Biochemist: How does a protein grip a helical surface where exposed hydrophobic side chains sit beside a run of positive charges? That is the problem this site poses, on a VWA domain-containing protein from Streptomyces.

The target sequence is: MDAAVVVDIQGGFVPNVVLESVRFAVPLAESEFGGLAAGIWFCAGRPIRIPLPEPAGLDAWVDDWLDRGSPTARLRGVKRDNGLQRLKESGKIRSGQPFRLSPTLESVLDASANLRDHTVVFVVLTEEPEDGAEFMATMKRAARYPVFWVFIGAEASVERSARLGVVDTLGREPGDPENFVIVKVNGWPAVTRWSVSRKVRRAVRRWRSRTPLG

The starting design, a 93-residue minibinder, is: MLFYLFGEEHVIIVDENGNLKRVVPIKDLDALFDEDDDEELKQAGELNVRGETFYVMYGPSEVPYEEAKEIYRKIRENMDKIIDEFLKELEKQ

Co-folded model of the target and the binder:
Amino acid sequence: MDAAVVVDIQGGFVPNVVLESVRFAVPLAESEFGGLAAGIWFCAGRPIRIPLPEPAGLDAWVDDWLDRGSPTARLRGVKRDNGLQRLKESGKIRSGQPFRLSPTLESVLDASANLRDHTVVFVVLTEEPEDGAEFMATMKRAARYPVFWVFIGAEASVERSARLGVVDTLGREPGDPENFVIVKVNGWPAVTRWSVSRKVRRAVRRWRSRTPLG
Amino acid sequence: MLFYLFGEEHVIIVDENGNLKRVVPIKDLDALFDEDDDEELKQAGELNVRGETFYVMYGPSEVPYEEAKEIYRKIRENMDKIIDEFLKELEKQ
Repeated sequence: MDAAVVVDIQGGFVPNVVLESVRFAVPLAESEFGGLAAGIWFCAGRPIRIPLPEPAGLDAWVDDWLDRGSPTARLRGVKRDNGLQRLKESGKIRSGQPFRLSPTLESVLDASANLRDHTVVFVVLTEEPEDGAEFMATMKRAARYPVFWVFIGAEASVERSARLGVVDTLGREPGDPENFVIVKVNGWPAVTRWSVSRKVRRAVRRWRSRTPLG
Repeated sequence: MLFYLFGEEHVIIVDENGNLKRVVPIKDLDALFDEDDDEELKQAGELNVRGETFYVMYGPSEVPYEEAKEIYRKIRENMDKIIDEFLKELEKQ
């Protein structure tokens, strides 16, 4: 079994609740789903595959790729020399672009097809994608692959839940494939980490038993 | 009926009267639940005691909100005693 993590890059930065979602998803993928052979991807209008963390190296990886720096440094306009900043400077991440999810999910499907195994894909989102029709077409095609989707809607405000638009409409018709789960979080206290982990592991186990590779 | 007080490393399990039944590390909590059980714990409330946050969860049964609310209030009123018993239980481990 293999896994992937897709991270929504909002305007070229990562909110803390998204960073915490990555800190939840990466260890879970490694311990429960066979590791990240299908990759870690930034979703920034186009797919950007980034290097994997080393074993026990998640904190260093977060520093190298995602760390926003101190609040004081940001207010002074001090730029971080990290992977995300380098992608911005090379023009691979541009501000003001519509949020398109489908191209990255298609790339993950292609990567998973080459592995010839069950794949669990975590998709960390804070807002709805703007390519809803293309997203739905991708999800319908994805039902032919041994891929299970974990959509994590992350919202920092405890008074709100993430609104994911077309993603929230998945599975409404009888007979629609049950190859996904949607979880919504405002943070990652231990109770949330336990509850979400348990829900995802049970859903994946049920799906895998119904989804043979051959 | 059981209530589960989630801290960061341990779950304190109490009955509906607030009596300490068990202290379980969160890493070992799954052993207490059937893998095939689709029911999820519900949240009765959240407590901040001695600088720590505890999430008060209760079993998957269809417990009426008013009953869960009354038990939550009893737990809240007795939380200092429950924490003292919890700390004593940890010293045995």

Structural biologist: Every structure and binding outcome here is computed, not measured. The binder's F6, I26, L29, F33 and L41 gather around the target's W194. Binder residues F6, Y55 and M57 cover target V191, and Y55 also reaches target P189. The binder's acidic E8, D30 and D38 pair with the target's R193, R201 and R202, respectively. Each round of swaps is compared with the template, meaning the best design so far.

Biochemist: Characterise the effect of the binder swaps E8D+V23I+Q43E.

Structural biologist: Unfavourable: predicted binding suffers badly, so the template stays. Binder E8 gives up its salt bridge to target R193, and the shorter aspartate only grazes A190. The binder's I26 and D34 also lose their contacts with target W194 and R198. Positions 23 and 43 make no steady contact before or after, so lost reach at 8 is a plausible cause, though it is not isolated.

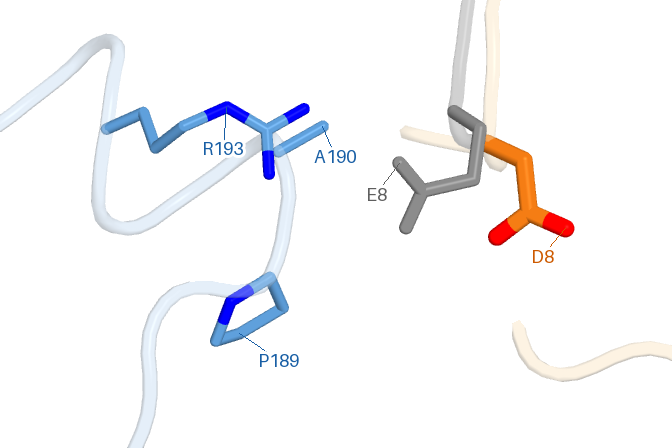
E8D near target P189, A190 and R193, with the old side chain gray, the new one orange and target residues blue. Only one of the repeated predictions is pictured each time, with dashes for its possible hydrogen bonds; the description keeps to bonds found in a majority of the models.

Biochemist: Is F6V+E8D+Y55L worth it?

Structural biologist: Probably not; binding is predicted to fall sharply, and no reliable pose emerges. In the template, binder F6 lies against target V191 and W194, Y55 covers P189 and V191, and E8 pairs with R193. All these side chains shrink at once, so the blame cannot be divided.

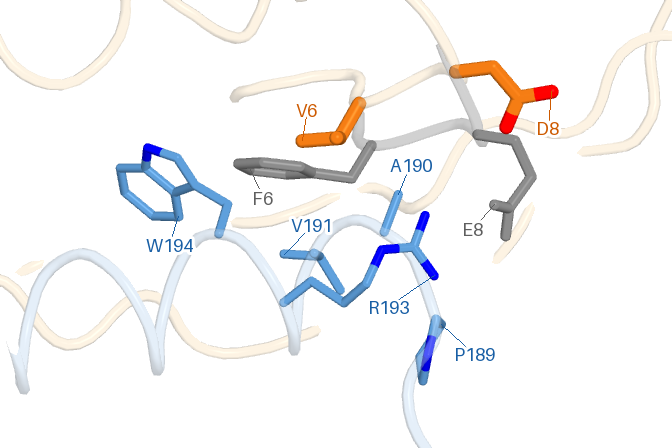
E8D and F6V beside target P189, A190, V191, R193 and W194.

Biochemist: Rate D38E as positive, negative or null for affinity.

Structural biologist: Negative, by prediction. Binder D38, in a loop, holds target R202 through a salt bridge and a backbone hydrogen bond. Glutamate keeps the charge but pairs with R206 instead. The extra methylene seems to carry the carboxylate away from a better arrangement.

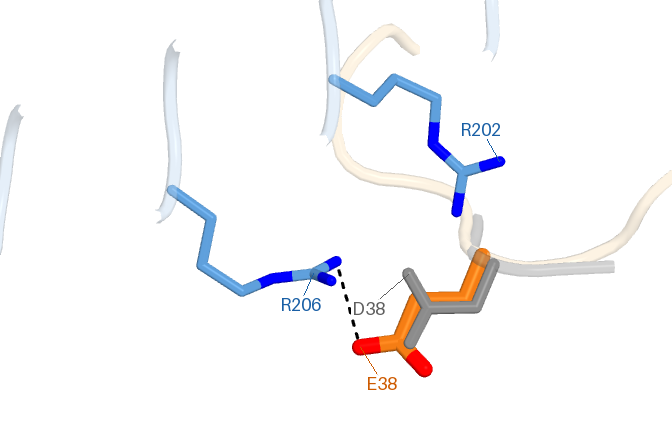
D38E with target R202 and R206.

Biochemist: Would you expect E35M to destabilise the complex?

Structural biologist: No, predicted stability stays about the same, and the swap is not kept. Binder loop residue E35 only brushes target R202 and R205. Methionine rests against R201 and R202, whose stems offer nonpolar surface, and binder E8 gains a hydrogen bond to the backbone of target A190. These additions bring no clear benefit.

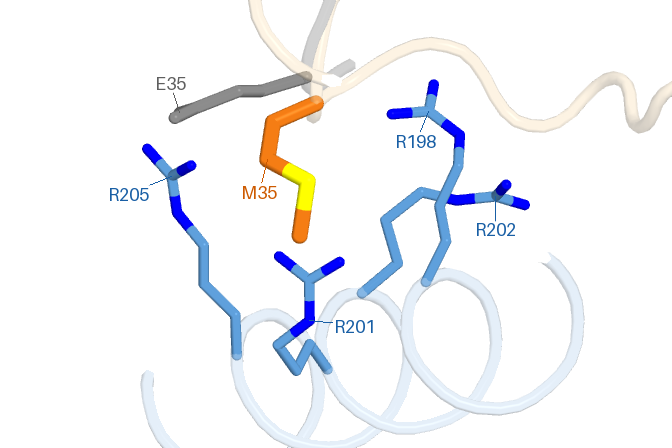
E35M among target R198, R201, R202 and R205.

Biochemist: Does P64S lose or gain affinity?

Structural biologist: Neither, in the model, so the template stands. This binder loop position has no steady target contact as proline or serine. Binder E40 settles against target K199, without apparent gain.

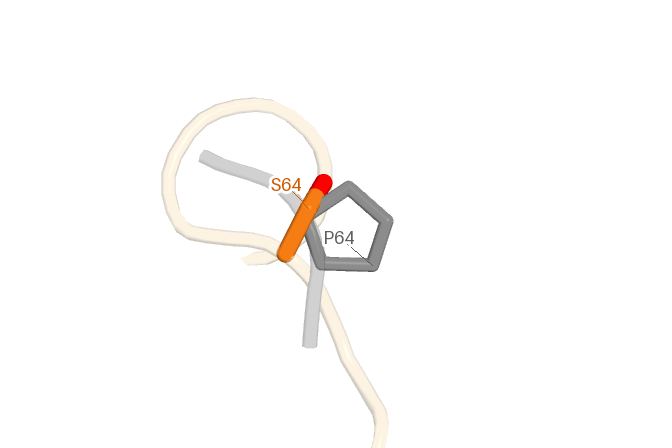
P64S, with no target residue close enough to draw.

Biochemist: Would G7M+I26M+E40Q improve on the template?

Structural biologist: No, a predicted setback. Binder M26, in the first helix, keeps the isoleucine's contact with target W194 and adds A190, while positions 7 and 40 lose their faint contacts with A190 and K199. The pose shifts: binder Q43 now hydrogen-bonds to the backbone of target A190 and V191, but F6 leaves V191 and W194, and E8 leaves R193. The new contacts apparently cannot replace the old.

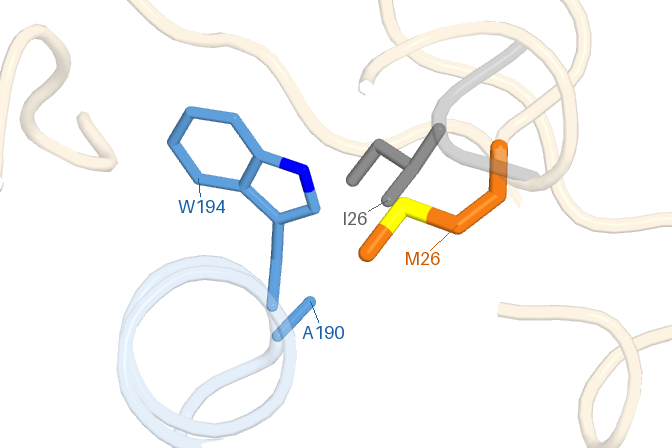
I26M beside target A190 and W194.

Biochemist: What effect does L90V have on binding?

Structural biologist: Neutral: predicted binding is essentially unaltered, and the swap is dropped. Position 90 lies in the binder's second helix, where neither side chain steadily touches the target.

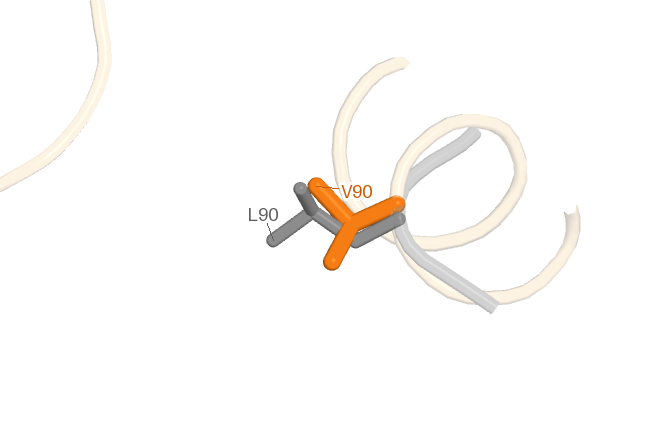
L90V, with no target residue within drawing range.

Biochemist: And is E40F worth making?

Structural biologist: Probably not; binding is predicted to fall. Binder E40 skims target K199, whereas phenylalanine skims R198, and binder F33 loses its packing against that arginine. Removing a negative charge beside this basic stretch may cost something, and the ring finds little to rest on.

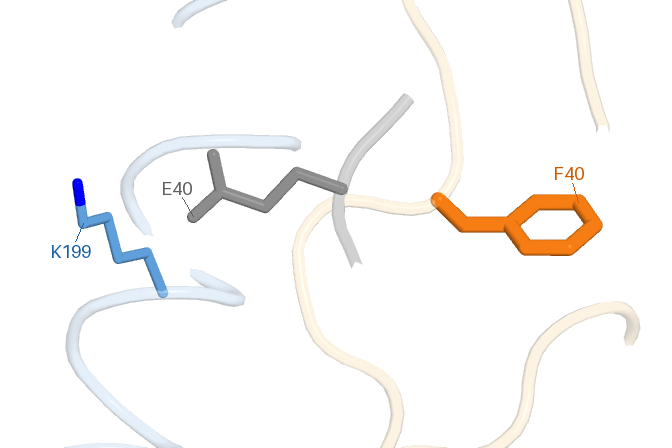
E40F near target K199.

Biochemist: How do you rate F33W for affinity?

Structural biologist: Most likely negative, the model says. Either ring at this binder loop position lies against target W194 and R198, but with tryptophan the neighbouring binder D34 loses its backbone hydrogen bond to R198. The larger ring may nudge the loop out of place.

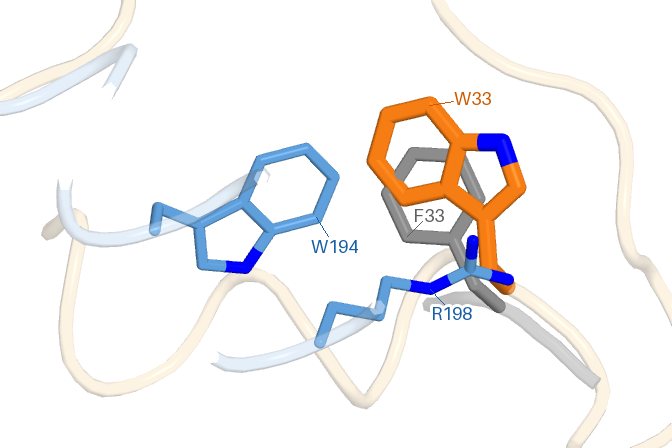
F33W against target W194 and R198.

Biochemist: Would Y55V destabilise the complex?

Structural biologist: Yes, it is predicted to be far less stable. From the binder's fifth strand, tyrosine spans target P189 and V191, while valine reaches only V191. With a lone swap the cost belongs to this position, and it probably reflects the loss of a broad ring covering the proline.

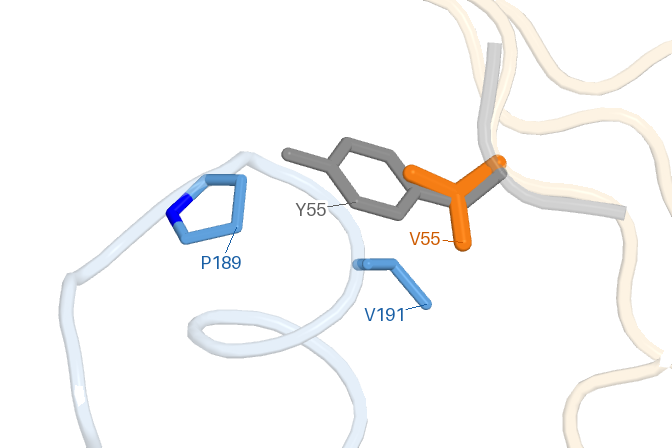
Y55V facing target P189 and V191.

Biochemist: Does F6Y+E8Y+L29W gain or lose affinity against the template?

Structural biologist: It loses heavily in the prediction, with no dependable binding pose. The binder's F6 and L29 both lie against target W194, so enlarging them could crowd it. Tyrosine at 8 also lacks the charge that pairs with target R193. Any of these could be responsible.

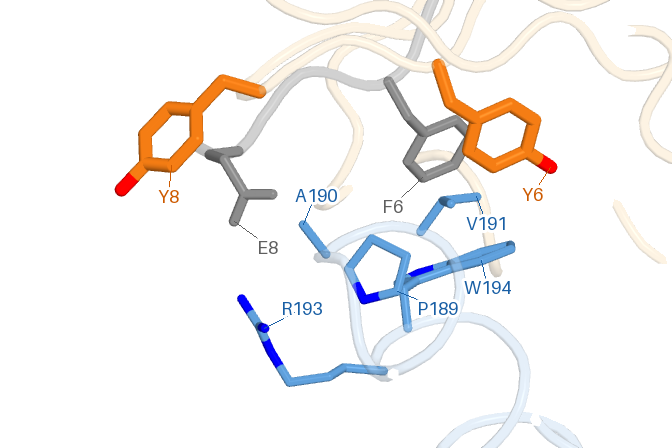
E8Y and F6Y near target P189, A190, V191, R193 and W194.

Biochemist: Would moving to L29F+F33W+D38N give us a better binder?

Structural biologist: No, a large predicted setback, and the model cannot place it with confidence. Binder positions 29 and 33 both grow where they meet target W194, and asparagine removes the charge that D38 offers R202. F33W is unfavourable alone, but the others' share is unknown.

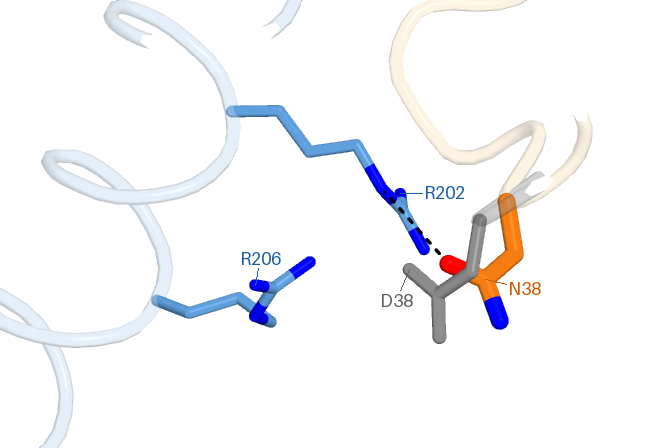
D38N beside target R202 and R206.

Biochemist: How would you characterise G59L?

Structural biologist: Favourable: predicted binding improves, and this becomes the template. Neither glycine nor leucine at this binder loop position steadily touches the target, so direct contact does not explain it. Leucine might restrict a flexible backbone, but that is conjecture. In the new template, binder E35 pairs with target R205, D38 with R202 and R206, and E40 with K199.

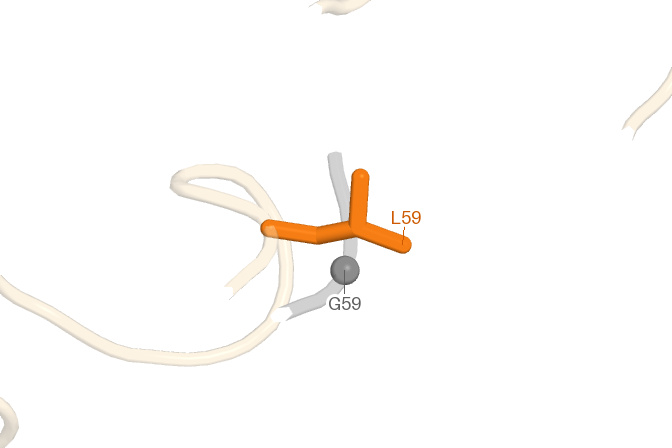
G59L, with no target residue near enough to show.

Biochemist: On that template, is E8I+E35D+D38Q worth it?

Structural biologist: Probably not; a steep fall in binding is predicted, with no trustworthy pose. Binder E8 and D38 lose the charges that engage target R193, R202 and R206, while the acid facing R205 shortens. Weaker charge complementarity is a reasonable reading, though no swap is isolated.

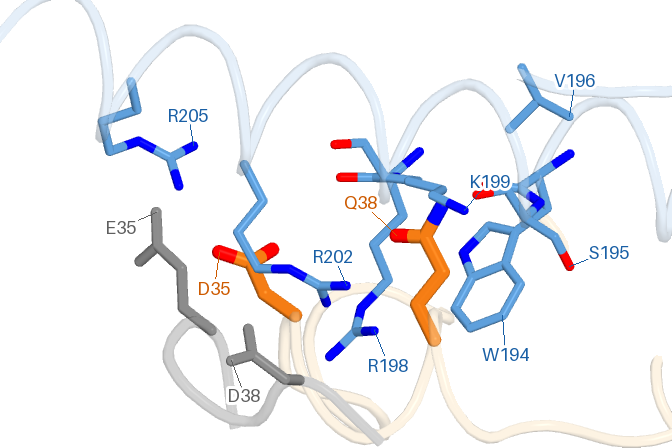
E35D and D38Q, laid onto the earlier design's pose, near target R198, K199, R202 and R205.

Biochemist: Positive, negative or null for E35D+E40D+Y55W?

Structural biologist: Strongly negative for predicted affinity, so the template stays. Binder D35 still pairs with target R205, and W55 still covers P189 and V191. The visible change is at binder position 40, where glutamate packs and pairs with target K199 but aspartate turns to R202. That may matter, although tryptophan could also fit less well despite keeping the same neighbours.

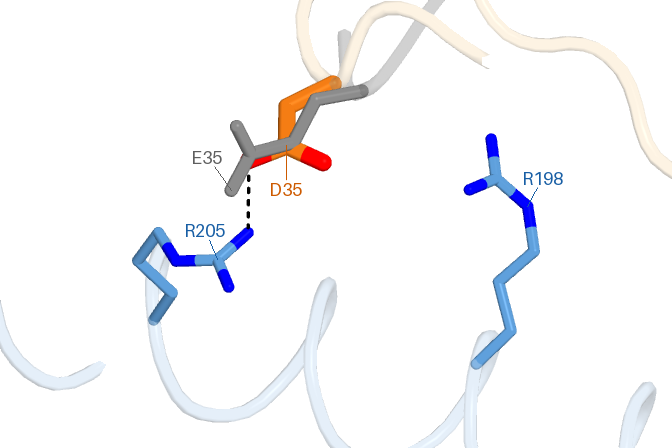
E35D with target R198 and R205.

Biochemist: Do you expect D36E+K42Q+I83F to destabilise the complex?

Structural biologist: No, the complex is predicted to be stabilised, and these swaps join G59L in the template. They sit in a binder loop, the fourth strand and the second helix, with no steady target contact before or after. Removing lysine makes the binder more negative, which could suit this basic site, but contacts do not explain the gain and no swap earns individual credit.

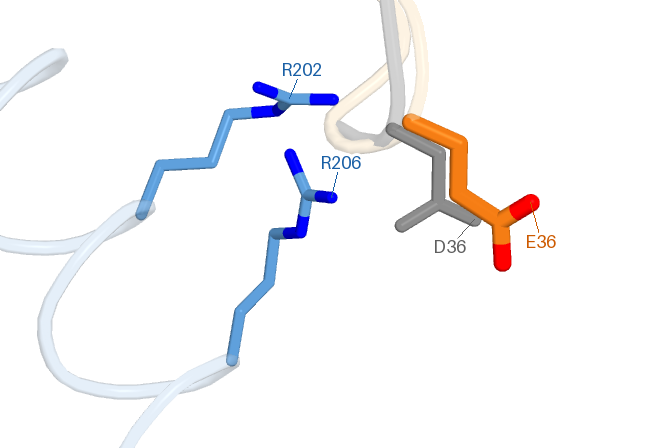
D36E in the vicinity of target R202 and R206.

Biochemist: Is affinity lost or gained with L29M+D30P+E40D?

Structural biologist: Much is lost, by prediction. Binder M29 still meets target W194, as does P30, but proline cannot reproduce D30's hydrogen bond to W194 or salt bridge to R201, and it may distort the helix. Aspartate at 40 again trades K199 for R202. Binder I26 leaves W194 and D38 leaves R202. New contacts from binder E8 to target A190 and from E35 to R201 apparently do not compensate.

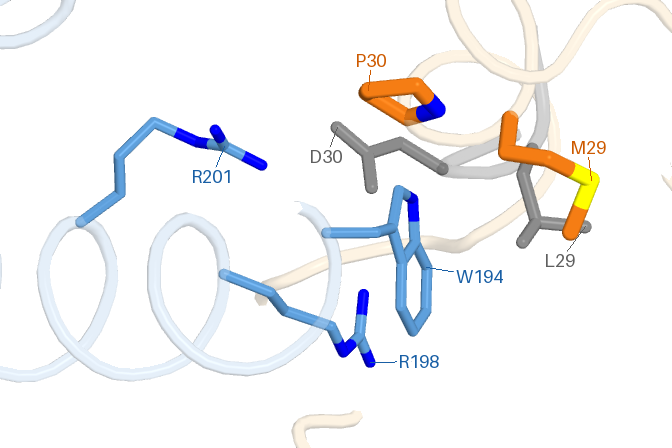
D30P and L29M beside target W194, R198 and R201.

Biochemist: Would D30L+F33M+D38E be an improvement?

Structural biologist: No, a severe setback is predicted, with no convincing pose. Leucine cannot make binder D30's polar contacts with target W194 and R201, and methionine removes F33's ring from beside W194. D38E lengthens the acid serving R202 and R206, a swap that is unfavourable alone in the starting design. Their separate costs here are unknown.

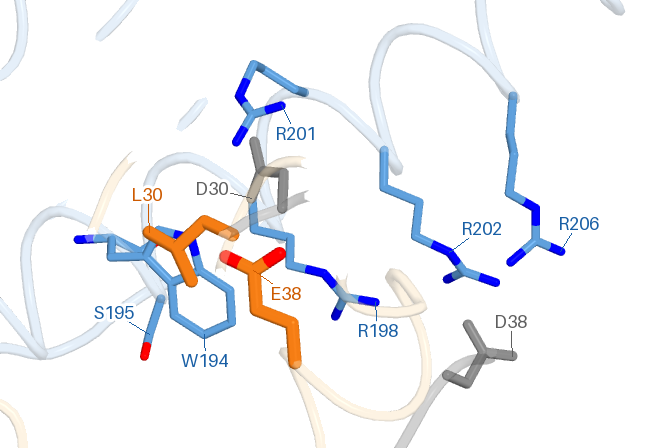
D38E and D30L, laid onto the earlier design's pose, near target W194, R201, R202 and R206.

Biochemist: Which design comes out best overall?

Structural biologist: The one carrying D36E+K42Q+G59L+I83F. It is predicted to bind far better than the start, with a confidently modelled interface, although none of those positions steadily touches the target.

Its sequence is: MLFYLFGEEHVIIVDENGNLKRVVPIKDLDALFDEEDDEELQQAGELNVRGETFYVMYLPSEVPYEEAKEIYRKIRENMDKIFDEFLKELEKQ

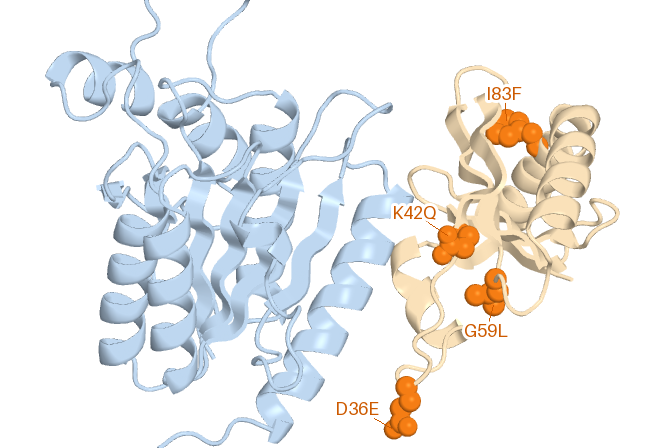
The final complex, with the target pale blue, the binder pale orange and side chains that differ from the start as orange spheres.

Biochemist: So what does this target want from a binder?

Structural biologist: The predictions favour a fitted hydrophobic surface bordered by acids. Binder F6, I26, L29, F33 and L41 enclose target W194, while F6, Y55 and M57 cover V191, with Y55 extending over P189. Single swaps support tyrosine over valine at 55 and phenylalanine over tryptophan at 33.

Around that patch, binder E8 pairs with target R193, D30 with R201, E35 with R205, D38 with R202 and R206, and E40 with K199. D30 also hydrogen-bonds to W194, and D34 makes a backbone hydrogen bond with R198. Length appears to matter as well as charge: aspartate is favoured at 38 and, less certainly, glutamate at 8 and 40. Position 35 tolerates methionine in the starting design.

The predictions argue against an aromatic ring at 40 and, from combined swaps only, against crowding W194 or removing the acids at 8, 30 and 38. They favour preserving this contact surface and looking for gains in the residues that support it.